# A minibinder against the bacterial transcription elongation factor GreAB

The starting design is a helical minibinder of 83 residues that meets bacterial GreAB with its first helix, the loop that follows, and its third helix.

Target sequence: MNKHTLLKAILAALQAELQTYVRAAKSARAEATDEQSRAENKYDTRGLEASYLAAGQARQVVELEAAIAAFEALPVRKFGPGEVIGLGALVELEQGGERMFYFIGPSAGGTEAKCGKQDVLVITPQSPLGGQLQGRKQGDWLNLTLGGKQRRAHVVAVG

Starting design: QPGDERLSEEELRIALMRLRKFLRLPGFPDEEERRKLEDLFARVENRELSREEAVRRLRAAQALERYYLNGEDPGAREAFRRQ

The two are predicted to dock like this:
């Protein structure tokens, strides 16, 4: 998997998510403005509720804009078999015969990108899984402790 | 119709899509958290919750996801389990 292509796919996924929240925030703001225009009656609070929802969606927009900037600034780096997992690593992890691809990103954990035929999930170094991967290498075995349960996992590849 | 106090259709789709992908991940959430998320999805989809309650519960679920995927808010699991 080419890391330049992967990073472009991640950025595209973030931009698509951003557009979705921008549309939602604009719709909520339009409702709030309309409610405030109609709220010449001082007892009508519906416009305030819509304004509060719009503000929450605006926070999501700001957070996604920051995430896009962080990924645009992230140096493309390749990890060899002897290198420890850290920020920017692409990790192939096997659990119970199933393989998952994780990208260790600066933010925006939960973002999923398709690169070729593979799904890649962004997680951060600070996440429970990311923290357990820090310092591990290709070939390592992990006892993942998530949700109070341990599961065996194998670091199949790091790139 | 915009006058509905429930989540907008777009907001609902976004939240459900992300949380369903979160449910497919190996090792998280745990079984209790998974059952609570599935119940929440059903109630939101069936429009069984007020807008205020749906927002509160969905924000708690999103915080749980952020804990597992971003390492944010270490109290998110306990808060979600109390829902």
């Amino acid at each position: 998997m080419n890391k330049h292509t992967l990073l472009k796919a991640i950025l595209a996924a973030l931009q698509a998510e951003l557009q979705t929240y921008v549309r939602a925030a604009k719709s909520a703001r339009a409702e709030a403005t309309d409610e405030q225009s109609r709220a010449e009656n001082k007892y009508d609070t519906r416009g305030l509720e819509a304004s509060y929802l719009a503000a929450g969606q605006a926070r999501q927009v700001v957070e996604l804009e920051a995430a896009i900037a962080a990924f645009e600034a992230l140096p493309v780096r390749k990890f060899g078999p002897g290198e420890v997992i850290g920020l920017g690593a692409l990790v192939e992890l096997e659990q119970g015969g199933e393989r998952m691809f994780y990208f260790i990103g600066p933010s925006a954990g939960g973002t999923e990108a398709k690169c070729g035929k593979q799904d890649v999930l962004v997680i951060t170094p600070q996440s429970p899984l990311g923290g357990q991967l820090q310092g591990r290498k290709q070939g390592d075995w992990l006892n993942l402790t998530l949700g109070g349960k341990q599961r065996r996992a194998h670091v199949v590849a790091v790139g | 119709q915009p006058g509905d106090e429930r989540l907008s259709e777009e907001e609902l789709r976004i939240a459900l899509m992300r949380l369903r992908k979160f449910l497919r991940l190996p090792g998280f959430p745990d079984e209790e958290e998974r059952r609570k998320l599935e119940d929440l999805f059903a109630r939101v989809e069936n429009r069984e919750l007020s807008r205020e309650e749906a927002v509160r519960r969905l924000r708690a679920a999103q915080a749980l996801e952020r804990y597992y995927l971003n390492g944010e808010d270490p109290g998110a699991r306990e808060a979600f389990r109390r829902q």

On binder helix 1, I14 rests against target T20 and Y21, while R18 and R24 form salt bridges with target E17 and E112. In the binder's loop, L25 and F28 meet target L121 and L146. On helix 3, R51 pairs with target E49, and L69 lies over target G109 and G110, its backbone hydrogen-bonded to that of target T124.

All structures here are predicted, and each substitution's effect is inferred from a computed assessment of the interface rather than measured.

## The loop and the far end of the binder

R77S scores level with the starting design, which remains the working design. Neither side chain at this helix 4 position keeps a steady hold on the target, so there appears to be little to lose.

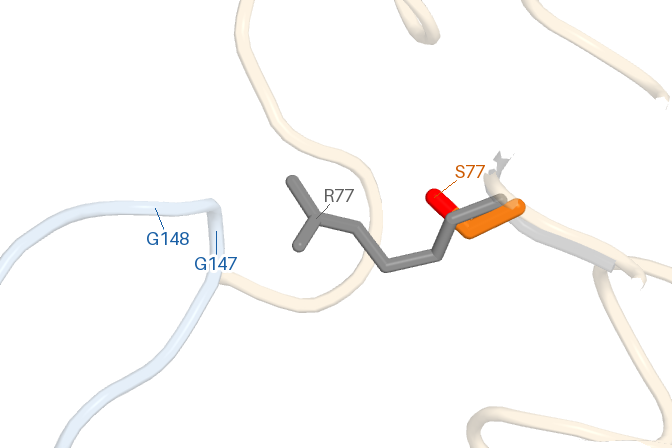
R77S near target G147 and G148, with the old side chain in gray, the new one in orange and target residues in blue. In every panel, a dashed line is a polar contact in that particular model; the text counts only contacts that most of the models share.

L25G+L69I scores far below the working design. Binder G25 loses target L121, and I69 loses both the glycine pair and the backbone bond to target T124. The pose shifts, and binder F28 leaves target L146. Disturbing two contact points together may dislodge the binder, but neither substitution can be blamed alone.

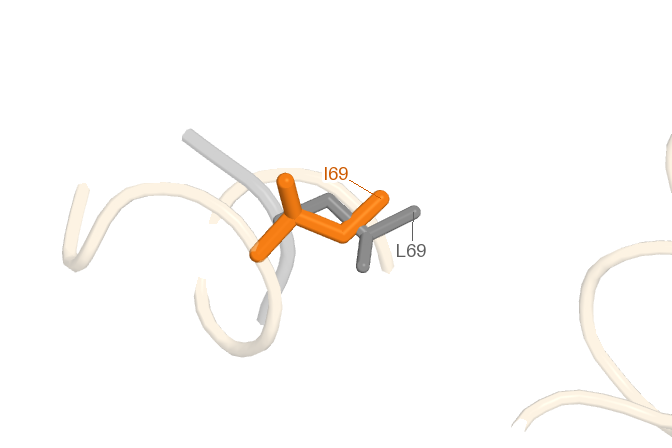
L69I, with the old binder laid onto the new pose and no target residue close enough to draw.

G27H+G71S is expected to hurt, and is dropped. Binder H27 gains hydrogen bonds to target Q95 and Y102, while S71, like the glycine, only grazes the target. The bridge from binder R18 to target E17 disappears. Glycine allows backbone shapes that other residues resist, so strain in either loop might outweigh the added bonds.

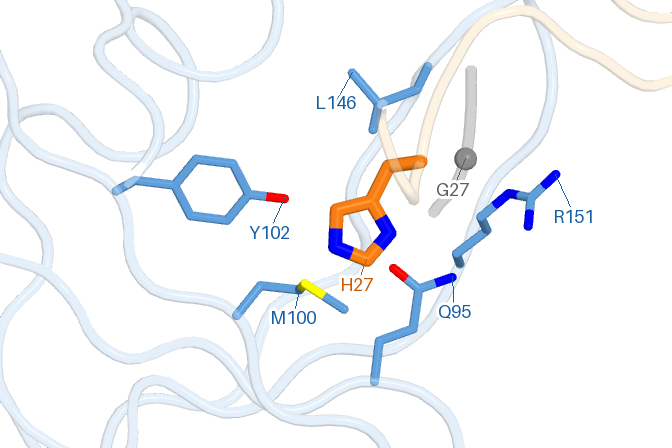
G27H among target Q95, M100, Y102, L146 and R151.

## Helix 1's arginines and the target's glycine pair

R18S+L69T makes no clear difference, and the working design stays. Binder S18 gives up the bridge to target E17, suggesting that this pair is dispensable. T69 keeps leucine's contacts and adds a hydrogen bond to the backbone of target G109. Threonine branches close to the backbone, as isoleucine does, so such branching alone is unlikely to explain the earlier collapse.

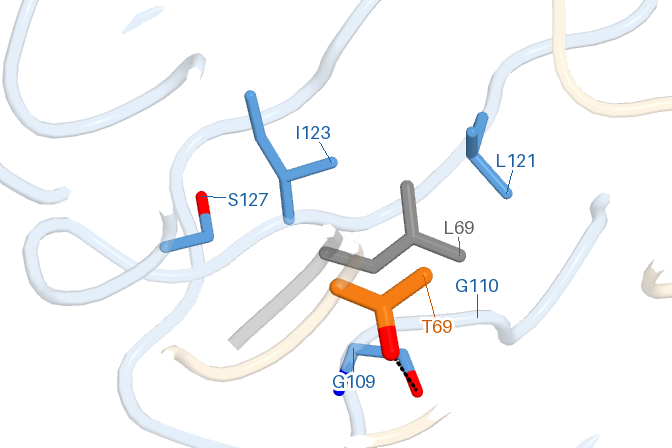
L69T beside target G109, G110, L121, I123 and S127.

R24A scores below the working design, so the arginine stays. Alanine is short and uncharged, and the salt bridge to target E112 vanishes. A new contact between binder E10 and target R23 does not compensate. Because this substitution comes alone, the lost charge pair is a likely cause.

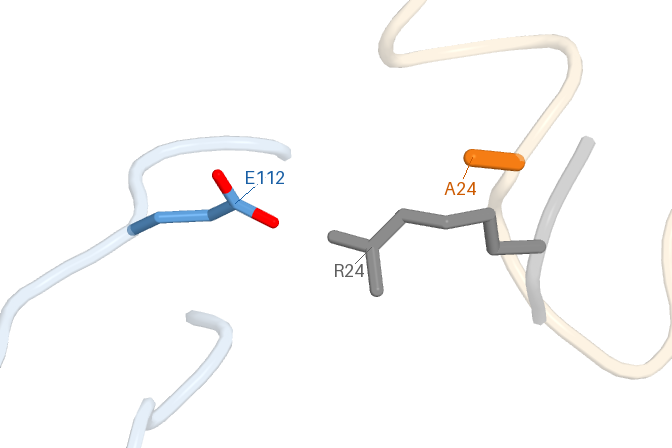
R24A opposite target E112.

L69F is expected to help, and this candidate becomes the working design. Binder F69 still covers target G109 and G110 and bonds to T124, but also reaches target L121. Glycines leave backbone exposed for a flat ring to lie against, and the extra nonpolar contact may explain the gain. Elsewhere, binder R66 gains a bridge to target E63 as R18 loses its bridge to target E17.

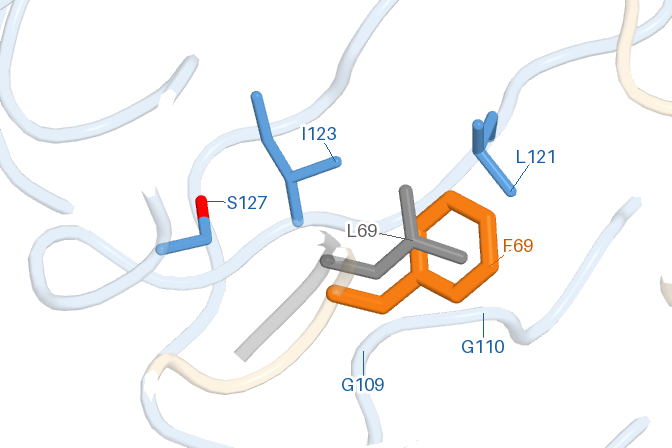
L69F beside target G109, G110, L121, I123 and S127.

## The target's helices and the binder's loop

S8V scores about the same as the working design and is not kept. Serine only brushes target E31, and valine finds no lasting partner. Binder helix 1 trades contacts, with R18 replacing K21 as the partner of target E17, to no evident benefit.

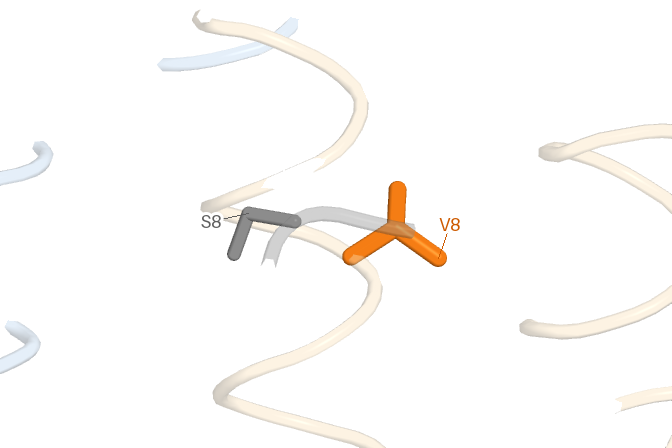
S8V, with the old binder overlaid on the new pose and no target residue near enough to show.

R59E is also expected to be neutral, and is set aside. Binder R59 leans on target Y52 and hydrogen-bonds to it, whereas glutamate hardly reaches it. Tolerance of a charge reversal suggests that this contact contributes little.

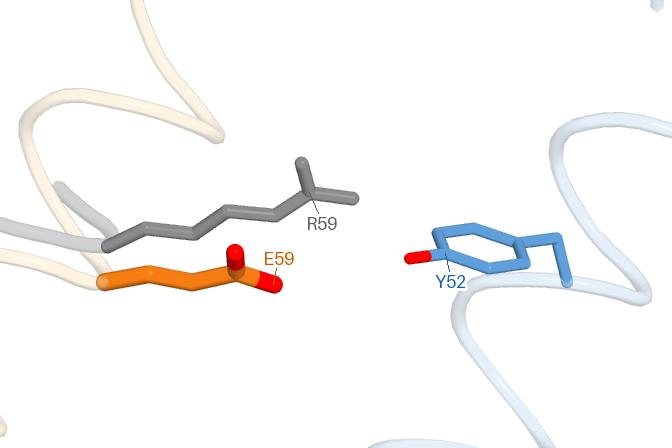
R59E next to target Y52.

R18Q+L25G scores on a par with the working design, which is unchanged. Binder Q18 keeps the hydrogen bond that arginine now makes to target Y21 and also rests against that residue. G25 loses leucine's contacts with target E112 and L121. Glycine at 25 is therefore tolerable in this setting, though the two substitutions could be offsetting each other.

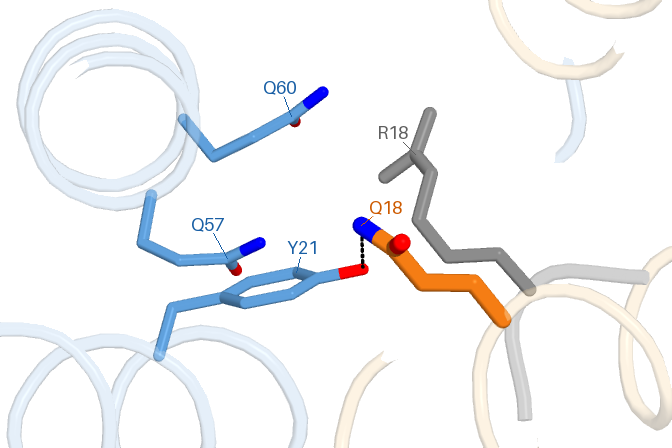
R18Q with target Y21, Q57 and Q60.

R18Q+P29Y scores above the working design, and both substitutions are carried forward. Binder Q18 again bonds to and lies against target Y21. Y29 only skims target G147, where proline had no steady contact, but neighbouring binder F28 gains a backbone hydrogen bond to G147. Removing the rigid proline may let the loop settle against the target, although neither substitution is tested alone.

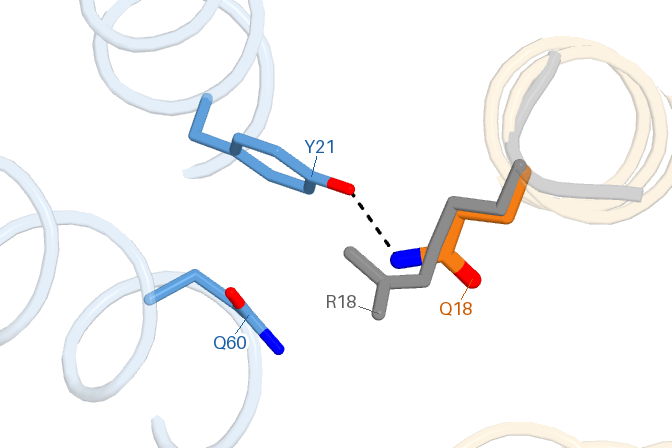
R18Q with target Y21 and Q60.

I14L is expected neither to help nor to hurt, so isoleucine stays. The side chain exchanges target A24 for Y21, apparently one nonpolar contact for another of similar worth. Binder R51 also loses some contacts with target E49.

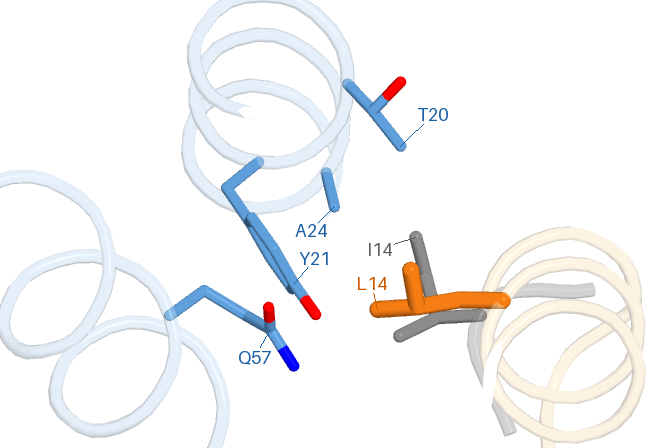
I14L among target T20, Y21, A24 and Q57.

E10I scores level with the working design and is not adopted. Glutamate sits against target A24, while isoleucine reaches S27, A28 and E31 farther along that helix. The contacts do not explain why this broader footprint brings no gain.

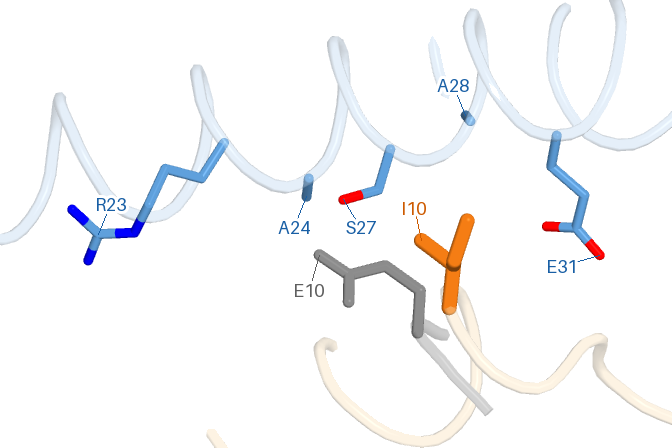
E10I alongside target R23, A24, S27, A28 and E31.

## Around target G110 and L121

The reversion F69L leaves the prediction about where it was, and phenylalanine is retained. Leucine loses target L121 but keeps the glycine pair and the backbone bond to target T124. The ring's earlier advantage thus seems to depend on the rest of the binder, which now carries Q18 and Y29.

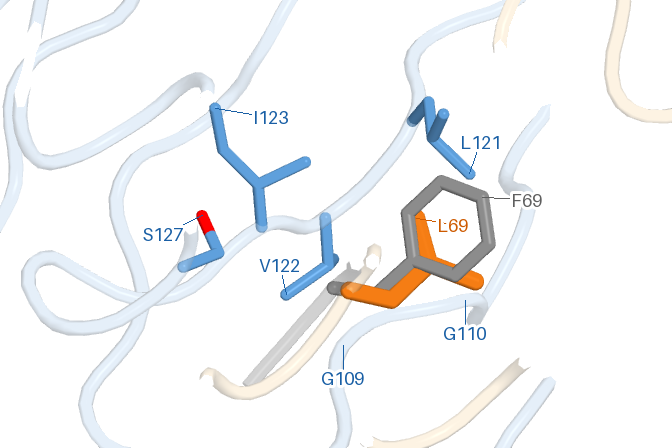
F69L beside target G109, G110, L121, V122, I123 and S127.

L25N is expected to help and joins the working design. Leucine touches target E112 and L121, whereas asparagine keeps only L121, so added contact cannot explain the result. One possibility is that a polar amide suits the neighbourhood of the charged E112 better than a hydrocarbon does, while preserving a contact that glycine cannot make.

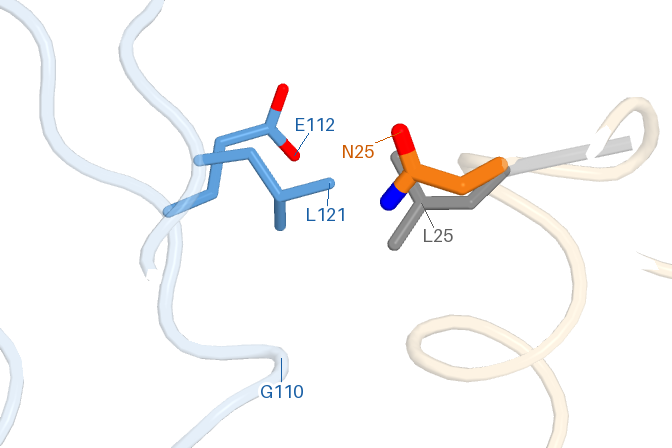
L25N near target G110, E112 and L121.

K21S scores much like the working design, and lysine stays. Serine loses the salt bridge to target E17 and the contact with target G110, while binder N25 swaps target L121 for a hydrogen bond to E112. That bond may compensate, or the bridge to E17 may simply matter little.

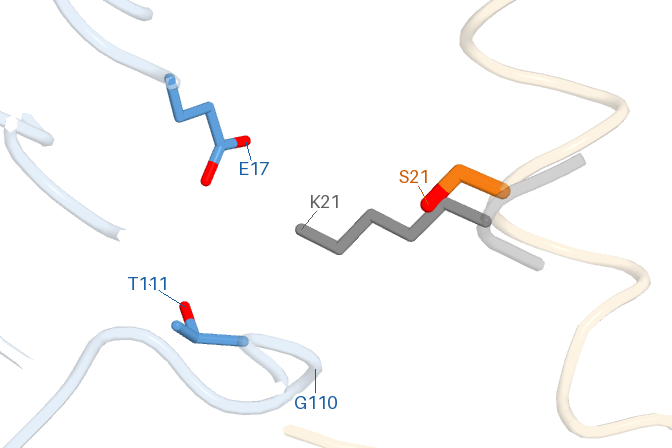
K21S near target E17, G110 and T111.

## What this target wants from a binder

The best design carries R18Q+L25N+P29Y+L69F. It scores far above the starting design, and its interface is predicted with confidence.

Final sequence: QPGDERLSEEELRIALMQLRKFLRNPGFYDEEERRKLEDLFARVENRELSREEAVRRLRAAQALERYYFNGEDPGAREAFRRQ

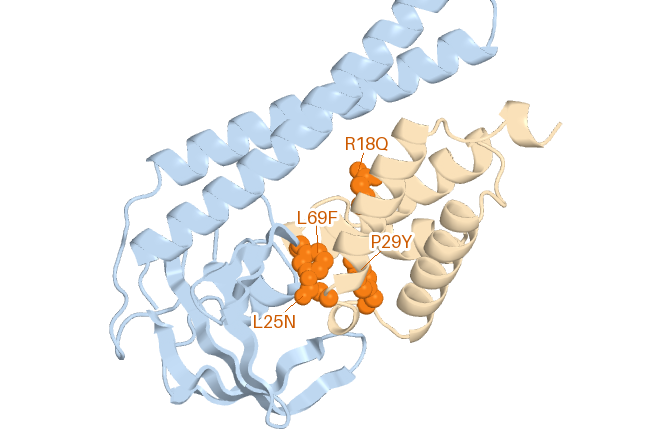
The whole final complex, with the target in pale blue, the binder in pale orange and side chains that differ from the start as orange spheres.

The predictions favor a binder that covers target G109 and G110 from position 69 while bonding to the backbone of target T124. Phenylalanine does this and reaches target L121, though leucine serves about as well in a later design. Binder N70 supports the site with hydrogen bonds, and Y67 rests on target P128. In the binder's loop, aromatic F28 lies among target Y102, L121, L129 and L146, and the backbone bonds to target G147. Positions 28, 67 and 70 are never varied, so their roles rest on modelled contacts alone.

Near target E112, the predictions favor positively charged arginine over alanine at binder position 24, and polar asparagine over leucine at 25. They also favor binder Q18, against target Y21, in combination with Y29. Binder positions 8, 10, 14, 21, 59 and 77 tolerate the substitutions tried.

The changes to avoid, by these predictions, are removing the charge partner of target E112, replacing the glycines through G27H+G71S, and giving up the contacts at 25 and 69 together, as L25G+L69I does.